The target is 7,8-dihydroneopterin aldolase from an unclassified Bacteroidota, with the sequence: MGLIEIEDIEVFAYHGCTESEKIIGGNFIVDISYKYNSAKAEENDDITLAVNYQDITNIAREEMRQTSNLIEHVCKRIFDKIKLKYNKNISYLKVTISKKNPPVGGFVKNVKFTKEENI

The starting design is a helical minibinder of 71 residues: SPYSPEELARLVREAVEAAEYAAAHSGDLEELIYHLHRLDHVMDETDDEDQWYAANRAYLLALARFDEVLQ

The predicted pose of the binder on its target:
Amino acid sequence: MGLIEIEDIEVFAYHGCTESEKIIGGNFIVDISYKYNSAKAEENDDITLAVNYQDITNIAREEMRQTSNLIEHVCKRIFDKIKLKYNKNISYLKVTISKKNPPVGGFVKNVKFTKEENI
Amino acid sequence: SPYSPEELARLVREAVEAAEYAAAHSGDLEELIYHLHRLDHVMDETDDEDQWYAANRAYLLALARFDEVLQ
Repeated sequence: MGLIEIEDIEVFAYHGCTESEKIIGGNFIVDISYKYNSAKAEENDDITLAVNYQDITNIAREEMRQTSNLIEHVCKRIFDKIKLKYNKNISYLKVTISKKNPPVGGFVKNVKFTKEENI
Repeated sequence: SPYSPEELARLVREAVEAAEYAAAHSGDLEELIYHLHRLDHVMDETDDEDQWYAANRAYLLALARFDEVLQ
């Protein structure tokens, strides 16, 4: 089993519960990790035998462009879409959404939500 | 970071002062959005806790004004 980590997918987006958040927007980070049986891809140097991290990154970006009220909700949409497309190929999936500099008062650089499952 | 510590300190101070002035005087949503995004940028760039707090405090003031104008 091999582990792929896609770190620091930076997205400007409008997720939030308030009207102001949906107009102002803010900076978000998506992190994705998955495991798959990589032995054949490792041996043969063949991208068709791999679970393509570019496709997974594109799913995350596309879903982040669609506004949600909660970071939990957009995280679930990304998680479920990846799981649906790759459930036969991956054995582990983790998706983390980070909202940077949330307006919560006090020194809080980010708030994160993670969805993680063995598949 | 593309900024020297001295340059970043100046950028933070300028962003904070301009945003505090706009929060007190502006009734223009587009102007307030500009300041909010500018503060977000400097908060992202700084590793200095005092600079971050100053920018975040100004952000909350400008956000409160934005909410007031939006009503």

The site on the target includes a helical patch, where Glu19 and Ser20 adjoin the nonpolar Ile23 and Ile24, and a loop running from Asn101 to Lys109 that presents Pro103 and Phe107. Phe12, Asn27 and Lys100 lie on strands. The binder faces this surface mainly with its second and third helices.

All structures and outcomes here are computed, so "stronger" and "weaker" describe the predicted quality of the interface, with no experiment behind them. Each trial alters the baseline, meaning the best design so far, and is compared with it.

## Trial 1: Position 67

What does Asp67Met do in the binder's third helix?

Result: The modelled interaction gets weaker, and the change is dropped. Asp67 forms a hydrogen bond with target Ser20, whereas methionine only brushes Ser20 and Glu19. Contacts with the target loop at Pro103, Val108 and Lys109 also fall away. The position seems to suit a side chain that readily accepts a hydrogen bond from the serine hydroxyl.

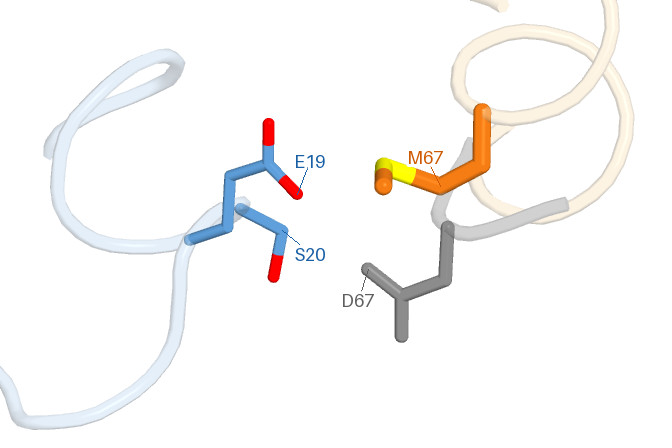
Asp67Met beside target Glu19 and Ser20, with the old side chain in gray, the new one in orange and target residues in blue. In every panel, a dashed line is a polar contact in that particular model; the discussion ignores those that don't recur across predictions.

## Trial 2: Positions 37 and 60

How does the binder fare with His37Asn in the second helix and Leu60Ala in the third?

Result: The modelled interaction becomes much weaker, so neither change is kept. In the baseline, His37 rests against target Phe12 and hydrogen bonds to the backbone of Ile24, while Leu60 meets target Pro103. The altered binder cannot be placed reliably, so its contacts are unknown. Both replacements are smaller and may remove useful surface, but their effects cannot be separated.

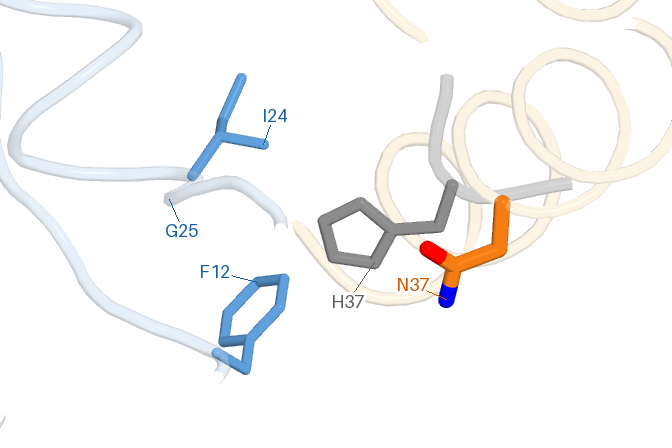
His37Asn with target Phe12, Ile24 and Gly25.

## Trial 3: Position 66

What follows from Phe66Val in the binder's third helix?

Result: The predicted interaction weakens, and Phe66 stays. Its ring covers Ser20, Ile23 and Ile24 on the target helix, while valine only grazes Ser20 and Ile24. Binder Leu70 picks up contact with target Ser20, evidently too little to compensate. Valine is still nonpolar, so the likely problem is its shorter reach.

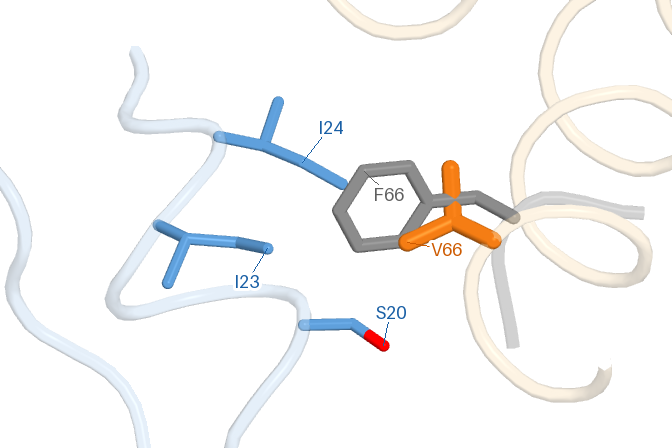
Phe66Val with target Ser20, Ile23 and Ile24.

## Trial 4: Position 49

What happens when Glu49Lys reverses a charge in the binder's third helix?

Result: The modelled interaction is about the same, and the baseline keeps Glu49. Both side chains lie against target Phe107. That contact probably relies on the methylene groups the two share more than on the charge at the tip.

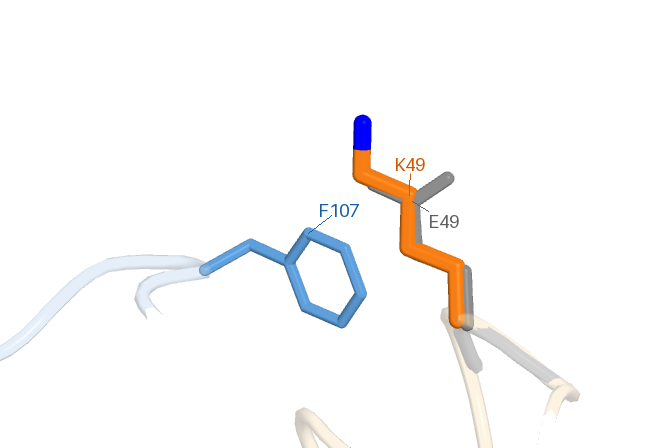
Glu49Lys with target Phe107.

## Trial 5: Position 37

What is the effect of His37Val in the binder's second helix?

Result: The modelled interaction is far weaker, and the change is discarded. Valine keeps only a faint contact with target Ile24, losing histidine's hydrogen bond to that backbone and its contact with target Phe12. A new hydrogen bond from binder Asp40 to target Asn27 does not rescue the design. Histidine appears to fit because it combines a flat ring with polar nitrogens, and its loss may explain part of trial 2 as well.

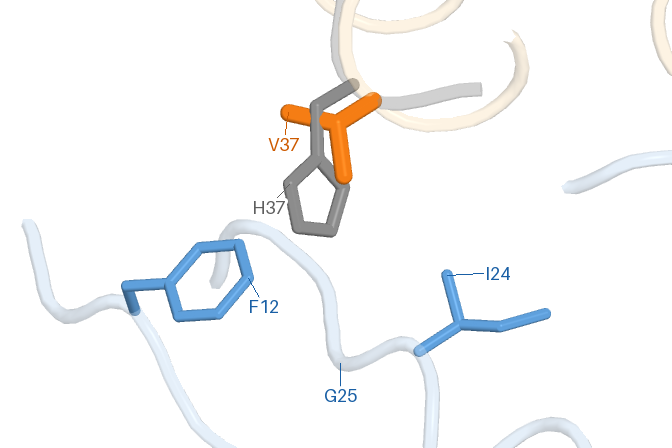
His37Val with target Phe12, Ile24 and Gly25.

## Trial 6: Position 33

How does Ile33Phe, in the binder's second helix, affect the interface?

Result: The predicted interaction weakens sharply, so Ile33 remains. Isoleucine sits at the fringe of target Ile23 and Ile24, and phenylalanine makes fuller contact with Ile24. Binder Asp40 again bonds to target Asn27. However, binder Met43 loses its backbone hydrogen bond to target Lys109, and binder Trp52 and Tyr53 both lose contact with target Gly106. The larger ring may shift the whole binder, gaining local contact at the expense of the target loop.

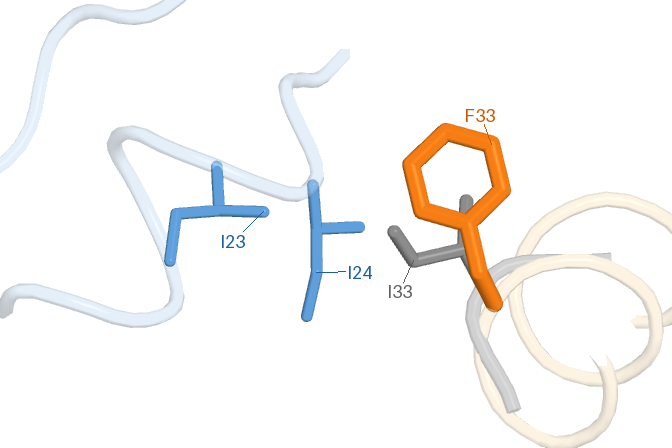
Ile33Phe with target Ile23 and Ile24.

## Trial 7: Position 44

What does Asp44Thr do near the end of the binder's second helix?

Result: The modelled interaction gets stronger, and this design becomes the baseline. Asp44 forms a salt bridge with target Lys100. Threonine instead rests against that lysine and hydrogen bonds to target Asn101. A small neutral side chain is cheaper to take out of water than a carboxylate, which may explain the gain. The bond from binder Asp40 to target Asn27 appears too, while binder Leu60 loses contact with target Pro103.

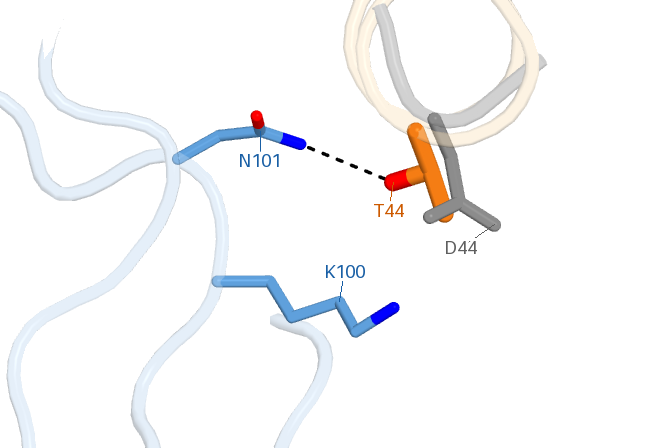
Asp44Thr with target Lys100 and Asn101.

## Trial 8: Position 36

What comes of Leu36Tyr in the binder's second helix?

Result: A weaker modelled interaction leaves Leu36 in place. Both residues lie against target Ile24. With tyrosine, binder His37 gains contact with that isoleucine and binder Thr44 gains a backbone hydrogen bond to target Lys109, but binder Trp52 loses its hydrogen bond to target Asn101. These mixed shifts do not clearly explain the outcome.

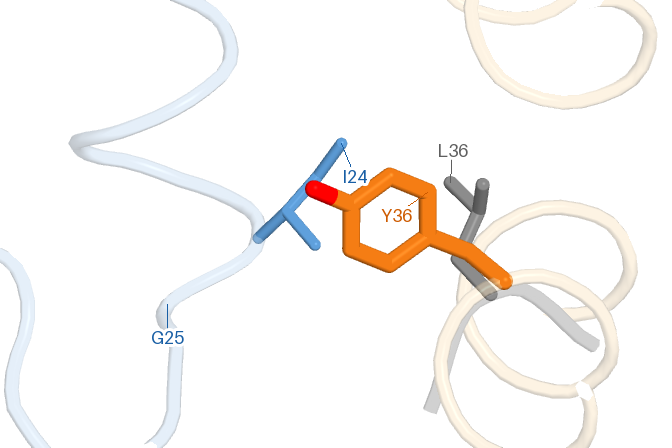
Leu36Tyr with target Ile24 and Gly25.

## Trial 9: Positions 44 and 53

How do Thr44Ser in the binder's second helix and Tyr53Arg in its third act together?

Result: The predicted interaction holds roughly steady, and the pair is not adopted. Serine keeps the hydrogen bond to target Asn101 but loses contact with Lys100. Arginine stays against target Phe107, without tyrosine's hydrogen bond to that backbone or its contact with Gly106. Among other shifts, binder Glu49 leaves target Phe107 for a salt bridge with Lys109, and binder Leu60 regains target Pro103. The changes could each be neutral, or they could cancel.

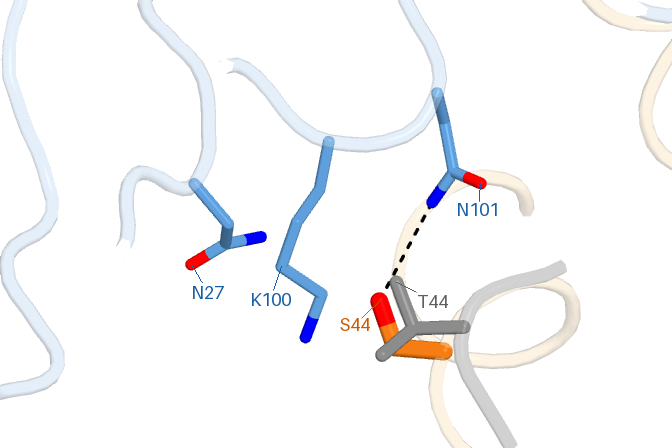
Thr44Ser with target Asn27, Lys100 and Asn101.

## Trial 10: Positions 63 and 70

What happens with Leu63Arg and Leu70Arg, both in the binder's third helix?

Result: The modelled interaction gets much weaker, and both leucines stay. Leu63 lightly contacts target Ser20 and Ile24, while Leu70 lies against target Glu19 and Ile23. Arg63 hydrogen bonds to target Thr18, and Arg70 forms a salt bridge with Glu19 but loses Ile23. The new polar bonds seem a poor exchange for nonpolar cover over the isoleucines, though neither change can be blamed alone.

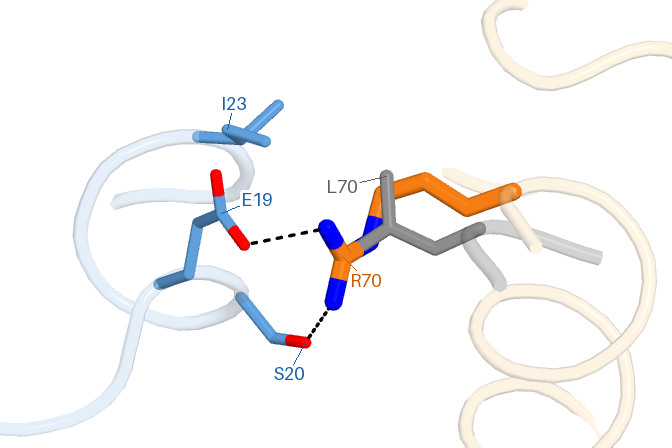
Leu70Arg with target Glu19, Ser20 and Ile23.

## Trial 11: Position 43

How does the binder respond to Met43Gln in its second helix?

Result: The predicted interaction is weaker, so Met43 is retained. Glutamine still lies against target Asn101, but the backbone hydrogen bond to target Lys109 goes, as does the contact between binder Trp52 and target Gly106. Since glutamine has the same backbone atoms, its more polar side chain may alter how this end of the helix sits.

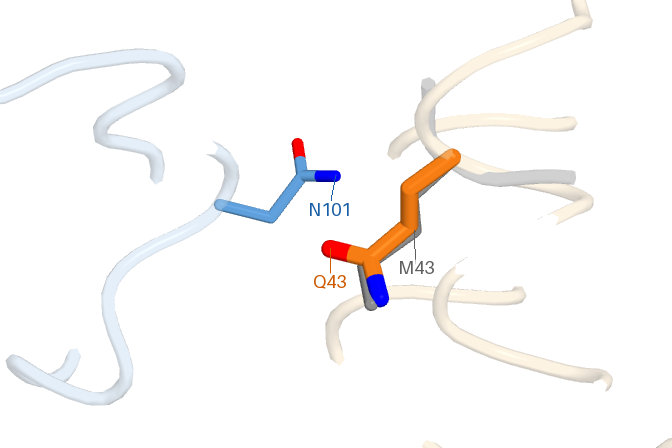
Met43Gln with target Asn101.

## Trial 12: Position 52

What is the effect of Trp52Phe in the binder's third helix?

Result: The modelled interaction strengthens, and Phe52 joins Thr44 in the baseline. Phenylalanine gives up tryptophan's hydrogen bond to target Asn101, keeps its contacts with Gly106, Phe107 and Lys109, and adds Val108. Binder Asn56 now meets target Gly105, and binder Tyr59 and Leu60 meet target Pro103, although binder Tyr53 loses its bond to the Phe107 backbone. The smaller ring may let the helix settle more closely along the target loop.

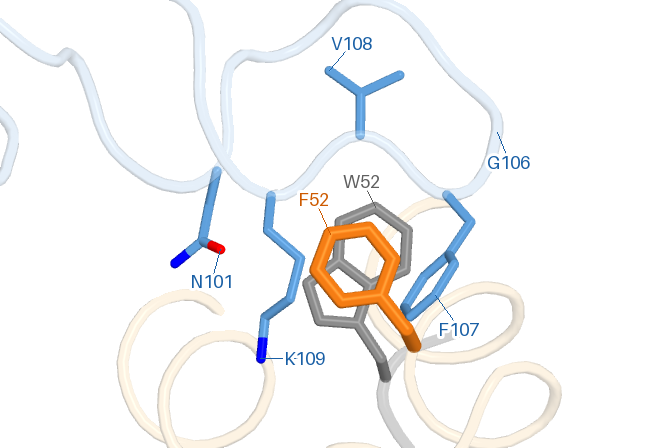
Trp52Phe with target Asn101, Gly106, Phe107, Val108 and Lys109.

## Trial 13: Positions 52 and 67

What follows when Phe52Trp is paired with Asp67Glu in the binder's third helix?

Result: There is little difference in the modelled interaction, and the baseline stands. Tryptophan recovers its hydrogen bond to target Asn101 and loses Val108, while binder Asn56 and Tyr59 lose their contacts with target Gly105 and Pro103. Glu67 bonds to target Ser20 just as aspartate does. Given trial 12, glutamate may offset a cost of tryptophan, but the contacts do not show how.

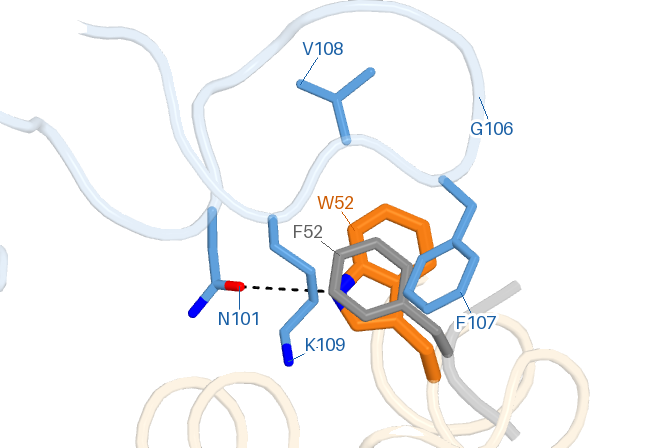
Phe52Trp with target Asn101, Gly106, Phe107, Val108 and Lys109.

## Trial 14: Positions 31 and 53

How does the binder fare with Glu31Asp in the second helix and Tyr53Arg in the third?

Result: The pair makes the modelled interaction stronger, and both changes enter the baseline. Position 31 has no lasting contact with the target in either form, and Arg53 lies against target Gly106 and Phe107 as tyrosine does. The contacts do not explain the gain. Neither change is tested alone, so the credit belongs to the pair.

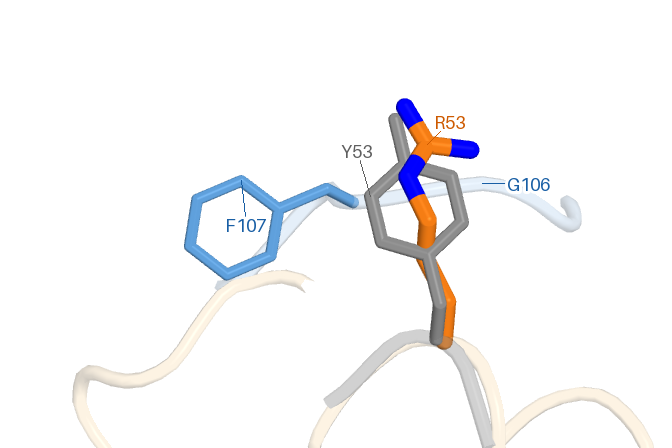
Tyr53Arg with target Gly106 and Phe107.

## Trial 15: Positions 47 and 59

What do Asp47Ile, in the loop between the binder's second and third helices, and Tyr59Arg, in the third, do together?

Result: The predicted interaction is far weaker, and both are dropped. Asp47 skims target Phe107 and Lys109, while isoleucine makes no consistent contact. Arg59 trades tyrosine's contact with target Pro103 for contact with Asn101 and hydrogen bonds to the backbones of Asn101 and Pro102. Binder His37 also loses target Phe12. Giving up an aromatic ring against proline may be costly, but the loop change could contribute too.

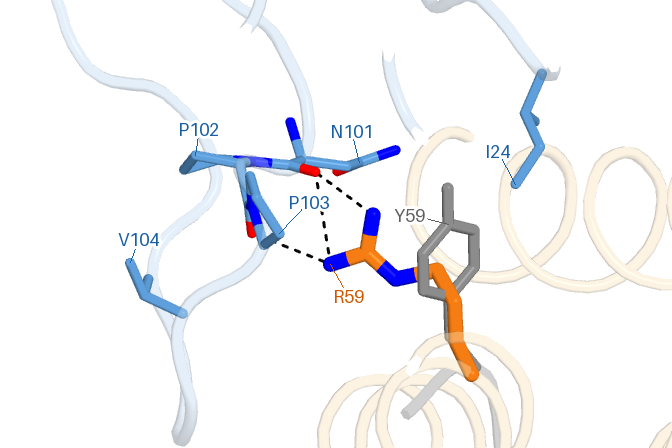
Tyr59Arg with target Ile24, Asn101, Pro102, Pro103 and Val104.

## Trial 16: Position 70

What does Leu70Tyr do near the end of the binder's third helix?

Result: The modelled interaction weakens greatly, and Leu70 stays. Both side chains lie against target Glu19 and Ile23, so the contacts leave the loss unexplained. A rigid, bulkier ring may simply fit this spot less well.

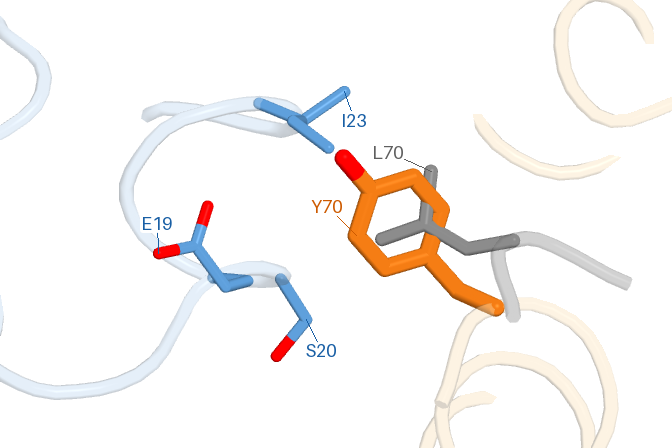
Leu70Tyr with target Glu19, Ser20 and Ile23.

## The resulting design

The best design comes from trial 14 and carries Glu31Asp, Asp44Thr, Trp52Phe and Tyr53Arg. Its interface is predicted with confidence, and its modelled interaction is much stronger than that of the starting design.

Its sequence is: SPYSPEELARLVREAVEAAEYAAAHSGDLEDLIYHLHRLDHVMTETDDEDQFRAANRAYLLALARFDEVLQ

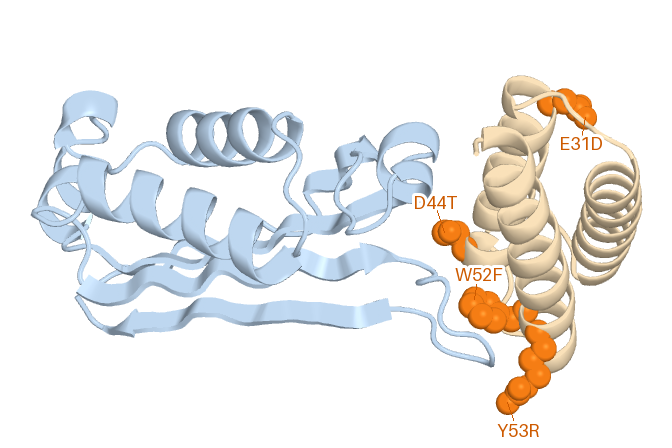
The whole final complex, with the target in pale blue, the binder in pale orange and side chains that differ from the start as orange spheres.

## What this target wants from a binder

At the target helix, the predictions favor well-fitted nonpolar cover over Ile23 and Ile24, supplied by binder Leu36, Phe66 and Leu70. They also favor binder His37, which reaches both target Phe12 and the Ile24 backbone, and a hydrogen bond acceptor at binder position 67, aspartate or apparently glutamate, for target Ser20.

Along the target loop, they favor methionine at binder position 43 and a small hydroxyl side chain at 44, both beside target Asn101. Binder Asp40 adds hydrogen bonds to target Asn27 and Asn101. Phenylalanine is preferred to tryptophan at binder position 52, against target Phe107 through Lys109. Binder Tyr59 and Leu60 cover target Pro103, and binder position 49 tolerates either charge. Binder Arg53 shows a gain only together with Asp31.

The predictions argue against aromatic replacements at binder positions 33, 36 and 70, valine at 37 or 66, glutamine at 43 and methionine at 67. Designs that trade nonpolar contacts for arginine's polar bonds, at 59 or at 63 and 70, also fare poorly, though these are tested only as paired changes. Overall, a close fit along both the helix and the loop of the target seems to matter more than an added hydrogen bond or salt bridge.